Student: The target is a plasmid stabilization system protein from Planctomycetota, possibly one domain of it. Which site does the nanobody face?

Target: MWQLSYRPEVEDDLFDAVAWYDDKRLGLGDEFLLEFMAGIQRIRDNPLLFAVATNGLRPCRLKRFSFLIHFDVDGNDILVVALMGGGRDDSGFVHRNG

Starting nanobody: EVQLVESGGGVVQPGRSLRLSCAASGFEIALRNLHWVRQAPGKGLEWIGNINPIGVANYNPSLKSLVTISRDDSTNTLYLQMNSLRAEDTAIYYCARGPHYSLRGAPPFENDSWGKGTLVTVSS

Tutor: A mostly helical surface mixing acidic residues, such as E11 and D30, with hydrophobic ones, such as F15 and L33. Structures and outcomes here are computed rather than measured, each effect reflecting how a predicted interface is rated. Nanobody numbering is sequential.

Student: What does I54L+V56R+Y101R do?

Tutor: Predicted binding is improved, making this candidate the current lead. In CDR2, L54 keeps isoleucine's contacts with target Y6 and E11 and adds V10, L14 and F36. R56 forms a salt bridge with target E11, which valine only grazes, while R101 just brushes target L26. The CDR2 pair probably matters most, though neither is isolated.

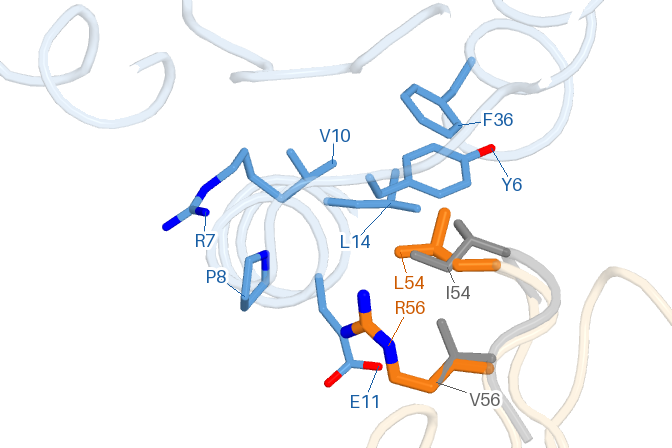
I54L and V56R by target Y6, E11, L14 and F36, with old side chains gray, new ones orange and target residues blue. In every panel, a dashed line is a polar contact in that particular model; the description keeps to bonds found in a majority of the models.

Student: And A30G+L31F+R104K?

Tutor: It ranks worse, with no reliable pose to explain why. In the current lead, L31 rests on target L33 and L34, and R104 pairs with target D12 and D16; either fit may be disturbed.

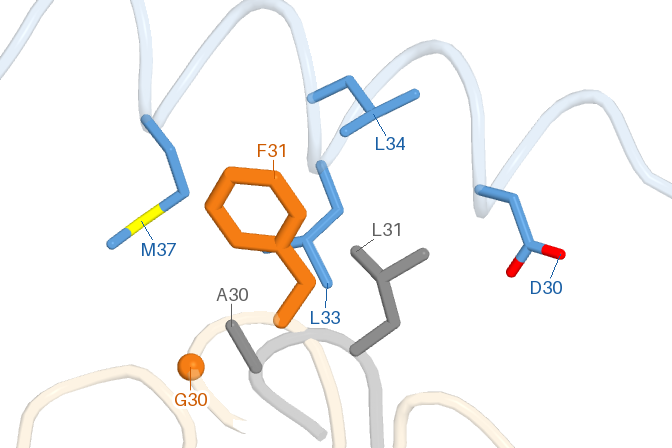
L31F and A30G near target D30, L33, L34 and M37.

Student: What about E28R+L103V?

Tutor: Predicted affinity is lower. L103 lies against target F15 and V18, but valine, perhaps too short, holds neither. Binder R104 also loses target F15 and D16, and position 28 its faint touch on target L34.

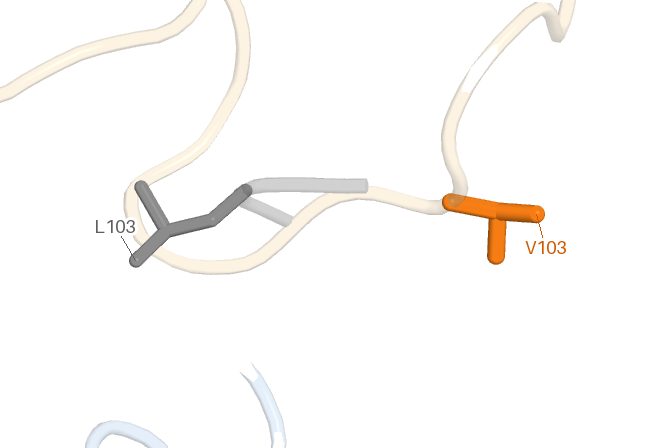
L103V, with the old binder laid onto the new pose.

Student: How does E28K+H100V fare?

Tutor: It ranks better, and both substitutions are kept. In CDR3, V100 packs against target D22, replacing a hydrogen bond, while position 28 still only skims target L34. Binder R32 gains a salt bridge to target D30, so the benefit may be indirect.

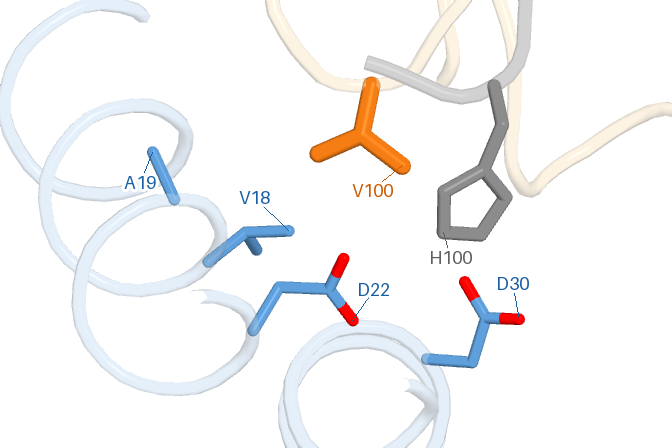
H100V beside target V18, A19, D22 and D30.

Student: And N52H+R104I?

Tutor: Predicted binding is greatly reduced, and the placement is uncertain. Isoleucine cannot reproduce R104's salt bridges to target D12 and D16, and histidine may upset N52's hydrogen bond to target E11.

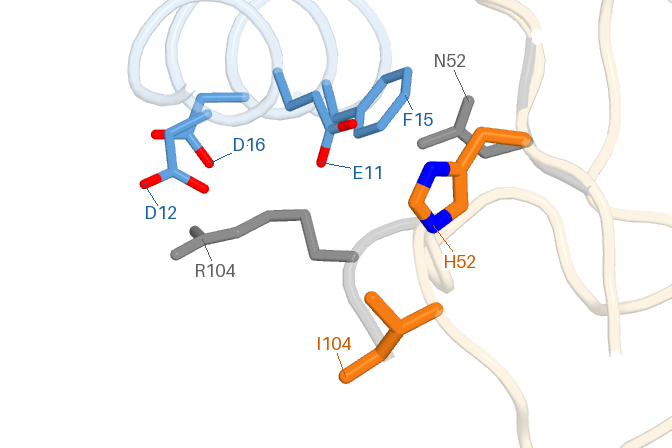
R104I and N52H laid onto the earlier pose, by target E11, D12, F15 and D16.

Student: What comes of L31A+R32K+R56Y?

Tutor: It ranks far worse, without a dependable pose. Alanine offers less surface than leucine to target L33 and L34, and tyrosine lacks the charge R56 presents to target E11. Either could contribute.

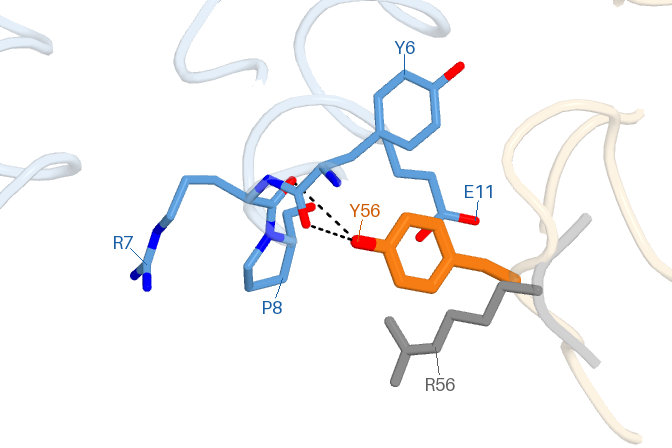
R56Y near target Y6, R7, P8 and E11.

Student: And N111F alone?

Tutor: It is predicted to boost binding and joins the current lead. Neither side chain at this CDR3 position steadily touches the target, so contacts don't explain the gain.

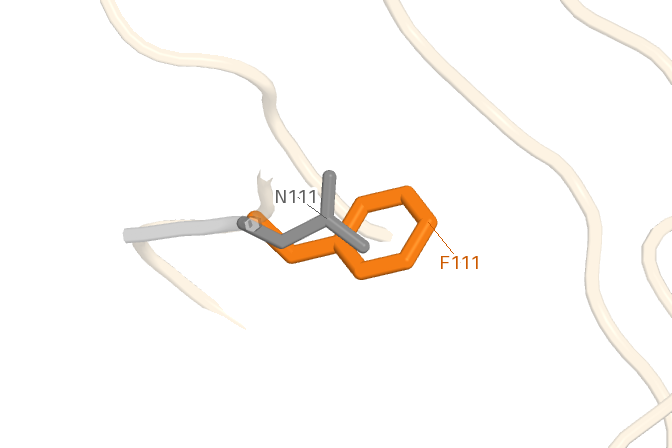
N111F, with no target residue close enough to draw.

Student: What about K28R+L31I+N52D?

Tutor: Predicted affinity is much lower, and no clear pose emerges. Aspartate would put a negative charge beside target E11, N52's hydrogen-bond partner, and isoleucine's branching may suit target L33 and L34 less than leucine's.

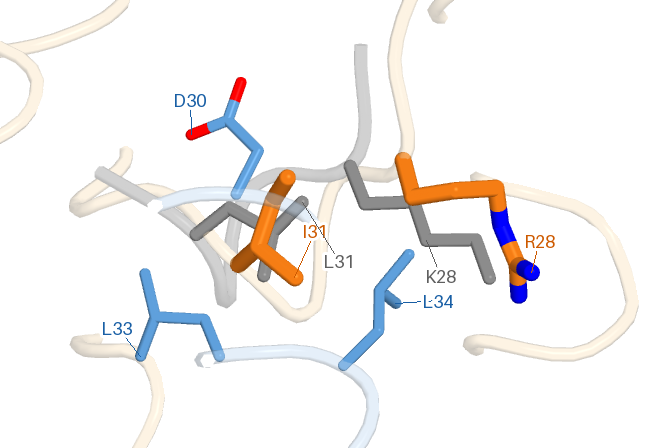
L31I and K28R by target D30, L33 and L34.

Student: How about P53N+L54I+L103D?

Tutor: This candidate ranks far worse and cannot be placed confidently. Binder P53 and L103 both cover target F15 in the current lead, so polar replacements plausibly suit that aromatic ring poorly.

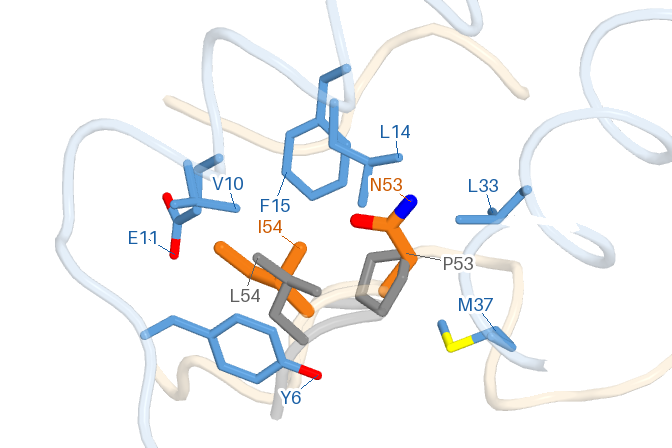
L54I and P53N laid onto the earlier pose, near target Y6, L14, F15 and L33.

Student: And N52Y+N58S?

Tutor: Predicted binding is sharply reduced. Y52 still meets target F15 but loses asparagine's hydrogen bond to E11, and binder P53 leaves target L33. Position 58 makes no steady contact either way.

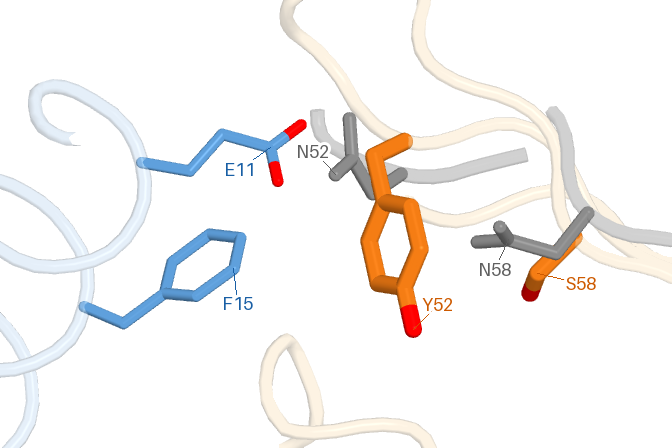
N52Y and N58S with target E11 and F15.

Student: What does N52Y do by itself?

Tutor: It also ranks far worse, so N58S isn't needed for the drop. Tyrosine merely grazes target E11, while binder P53 and V100 lose target L33 and D22, respectively. The ring seems too bulky for asparagine's place.

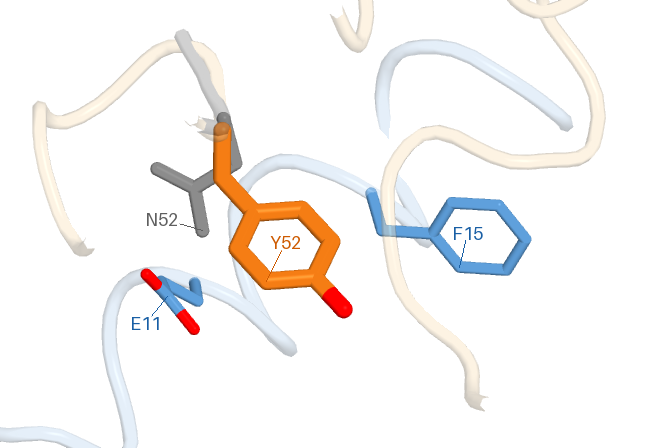
N52Y beside target E11 and F15.

Student: And L54I+R56S+L103Y?

Tutor: It is expected to reduce affinity. I54 gives up target V10, L14 and F36, S56 trades the salt bridge with target E11 for a hydrogen bond, and Y103 loses target F15 and V18. CDR3 contacts shift, with R101 now pairing with target D12, apparently without compensating.

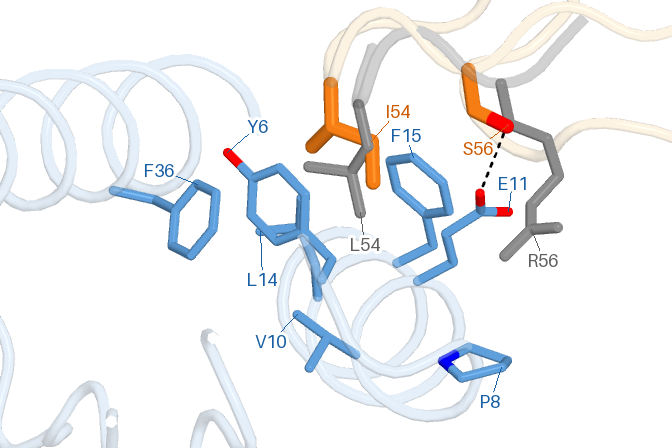
L54I and R56S by target V10, E11, L14 and F36.

Student: What of L31Y+L54I+L103F?

Tutor: Predicted affinity is far lower, with no trustworthy pose. All three leucines sit against hydrophobic target residues in the current lead, which suggests that shape matters as well as greasiness.

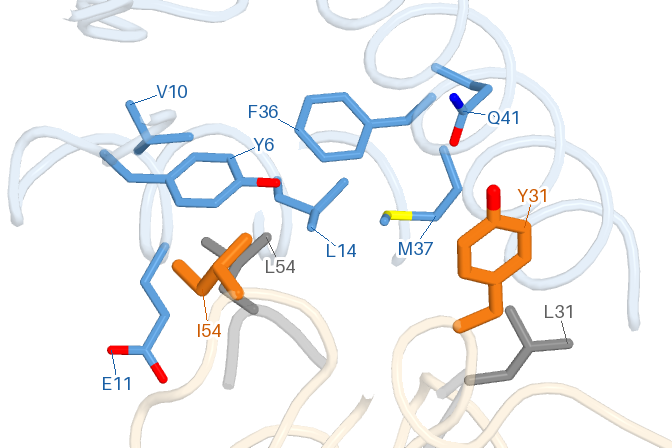
L54I and L31Y near target Y6, L14, F36 and M37.

Student: How does A30I+R104H+G105S do?

Tutor: It is expected to enhance affinity and becomes the current lead. I30 settles against target M37, which alanine hardly reaches. H104 gives up arginine's salt bridges but hydrogen-bonds to target D12 and packs against E11 and F15. Unlike glycine, S105 hydrogen-bonds to target E11, through both backbone and side chain. Binder R56 also gains hydrogen bonds to the target backbone at Y6 and R7. No single substitution can take the credit.

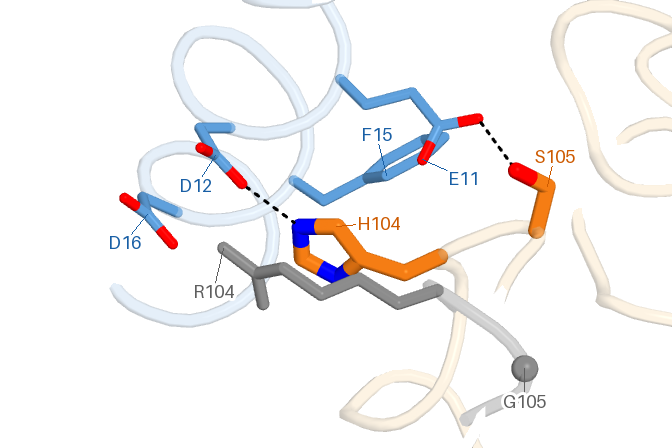
R104H and G105S with target E11, D12, F15 and D16.

Student: And N52D+L54K+L103Y?

Tutor: It ranks far worse, and its pose is unresolved. D52 could repel target E11, while K54 would bring a charge to where leucine nestles among target L14, F15 and F36.

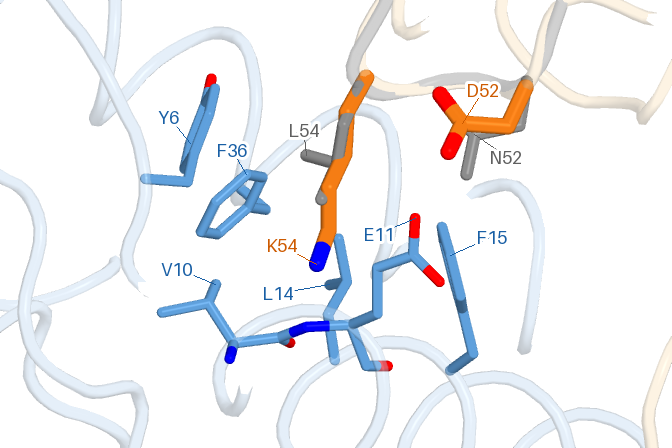
L54K and N52D laid onto the earlier pose, by target E11, L14, F15 and F36.

Student: What about L31M+R32T+H104W?

Tutor: It is predicted to diminish binding greatly. M31 retains only target L34, T32 loses the salt bridge to target D30, and W104 keeps target F15 but not E11 or D12. New contacts elsewhere, including binder R101 with target D22, seem insufficient.

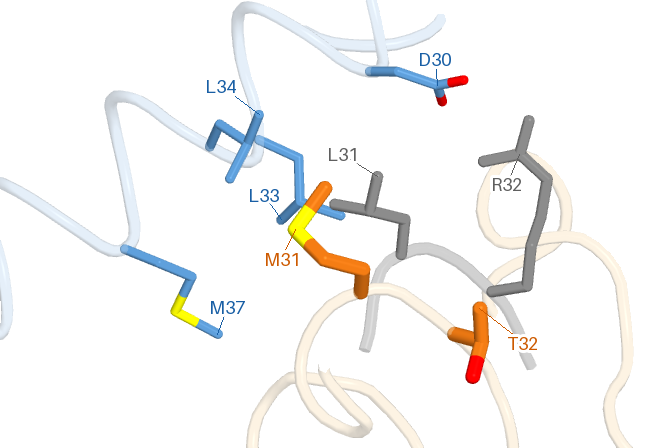
L31M and R32T near target D30, L33, L34 and M37.

Student: And I30M+L54V+R56H?

Tutor: Predicted binding is much reduced. M30 adds target L34, but the smaller V54 loses target L14, F15 and F36. H56 makes only a hydrogen bond to target E11, without arginine's salt bridge or backbone bonds, and binder S105 lets go of that glutamate.

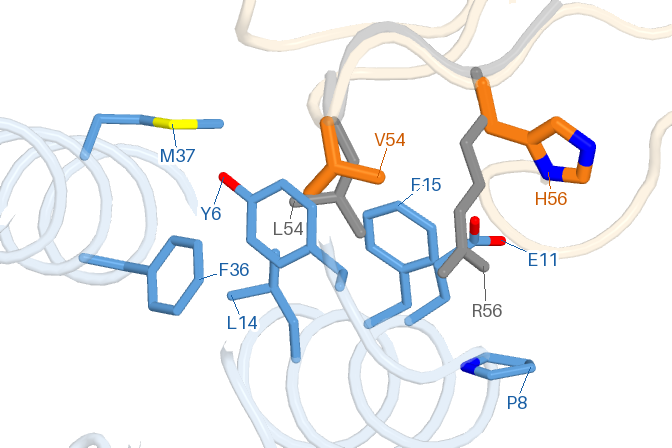
L54V and R56H by target Y6, E11, L14, F15 and F36.

Student: What does L31K do?

Tutor: It ranks far worse, leaving no convincing pose. Leucine packs against target D30, L33 and L34. Although lysine could in principle pair with that aspartate, the spot appears to need nonpolar packing.

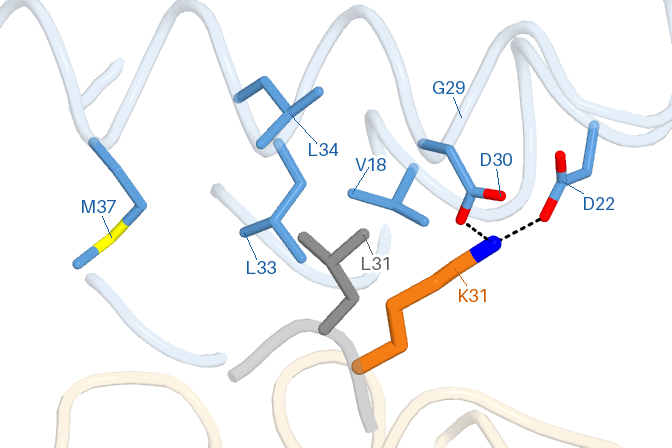
L31K among target D22, D30, L33 and L34.

Student: Which candidate is best overall?

Tutor: The one carrying E28K+A30I+I54L+V56R+H100V+Y101R+R104H+G105S+N111F. It ranks far better than the start, and its predicted interface is confident.

Final nanobody: EVQLVESGGGVVQPGRSLRLSCAASGFKIILRNLHWVRQAPGKGLEWIGNINPLGRANYNPSLKSLVTISRDDSTNTLYLQMNSLRAEDTAIYYCARGPVRSLHSAPPFEFDSWGKGTLVTVSS

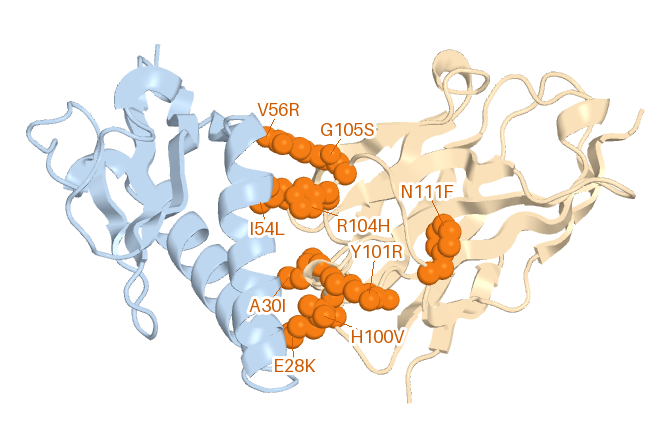
The final complex, target pale blue and binder pale orange, with side chains that differ from the start as orange spheres.

Student: So what does this target want from a binder?

Tutor: The predictions favor closely fitted nonpolar side chains: binder L31 on target L33 and L34, binder L54 among target Y6, L14 and F36, and binder P53 and L103 over target F15. They also favor polar partners for the acids, with binder N52, R56 and S105 around target E11, binder R32 at target D30, and binder H104 at target D12.

The clearest things to avoid in the binder are tyrosine at 52 and lysine at 31, each disfavored alone. Less certainly, since they come in combinations, the predictions disfavor aspartate at 52, replacing R56, and exchanging the interface leucines for smaller, aromatic, charged or differently branched side chains.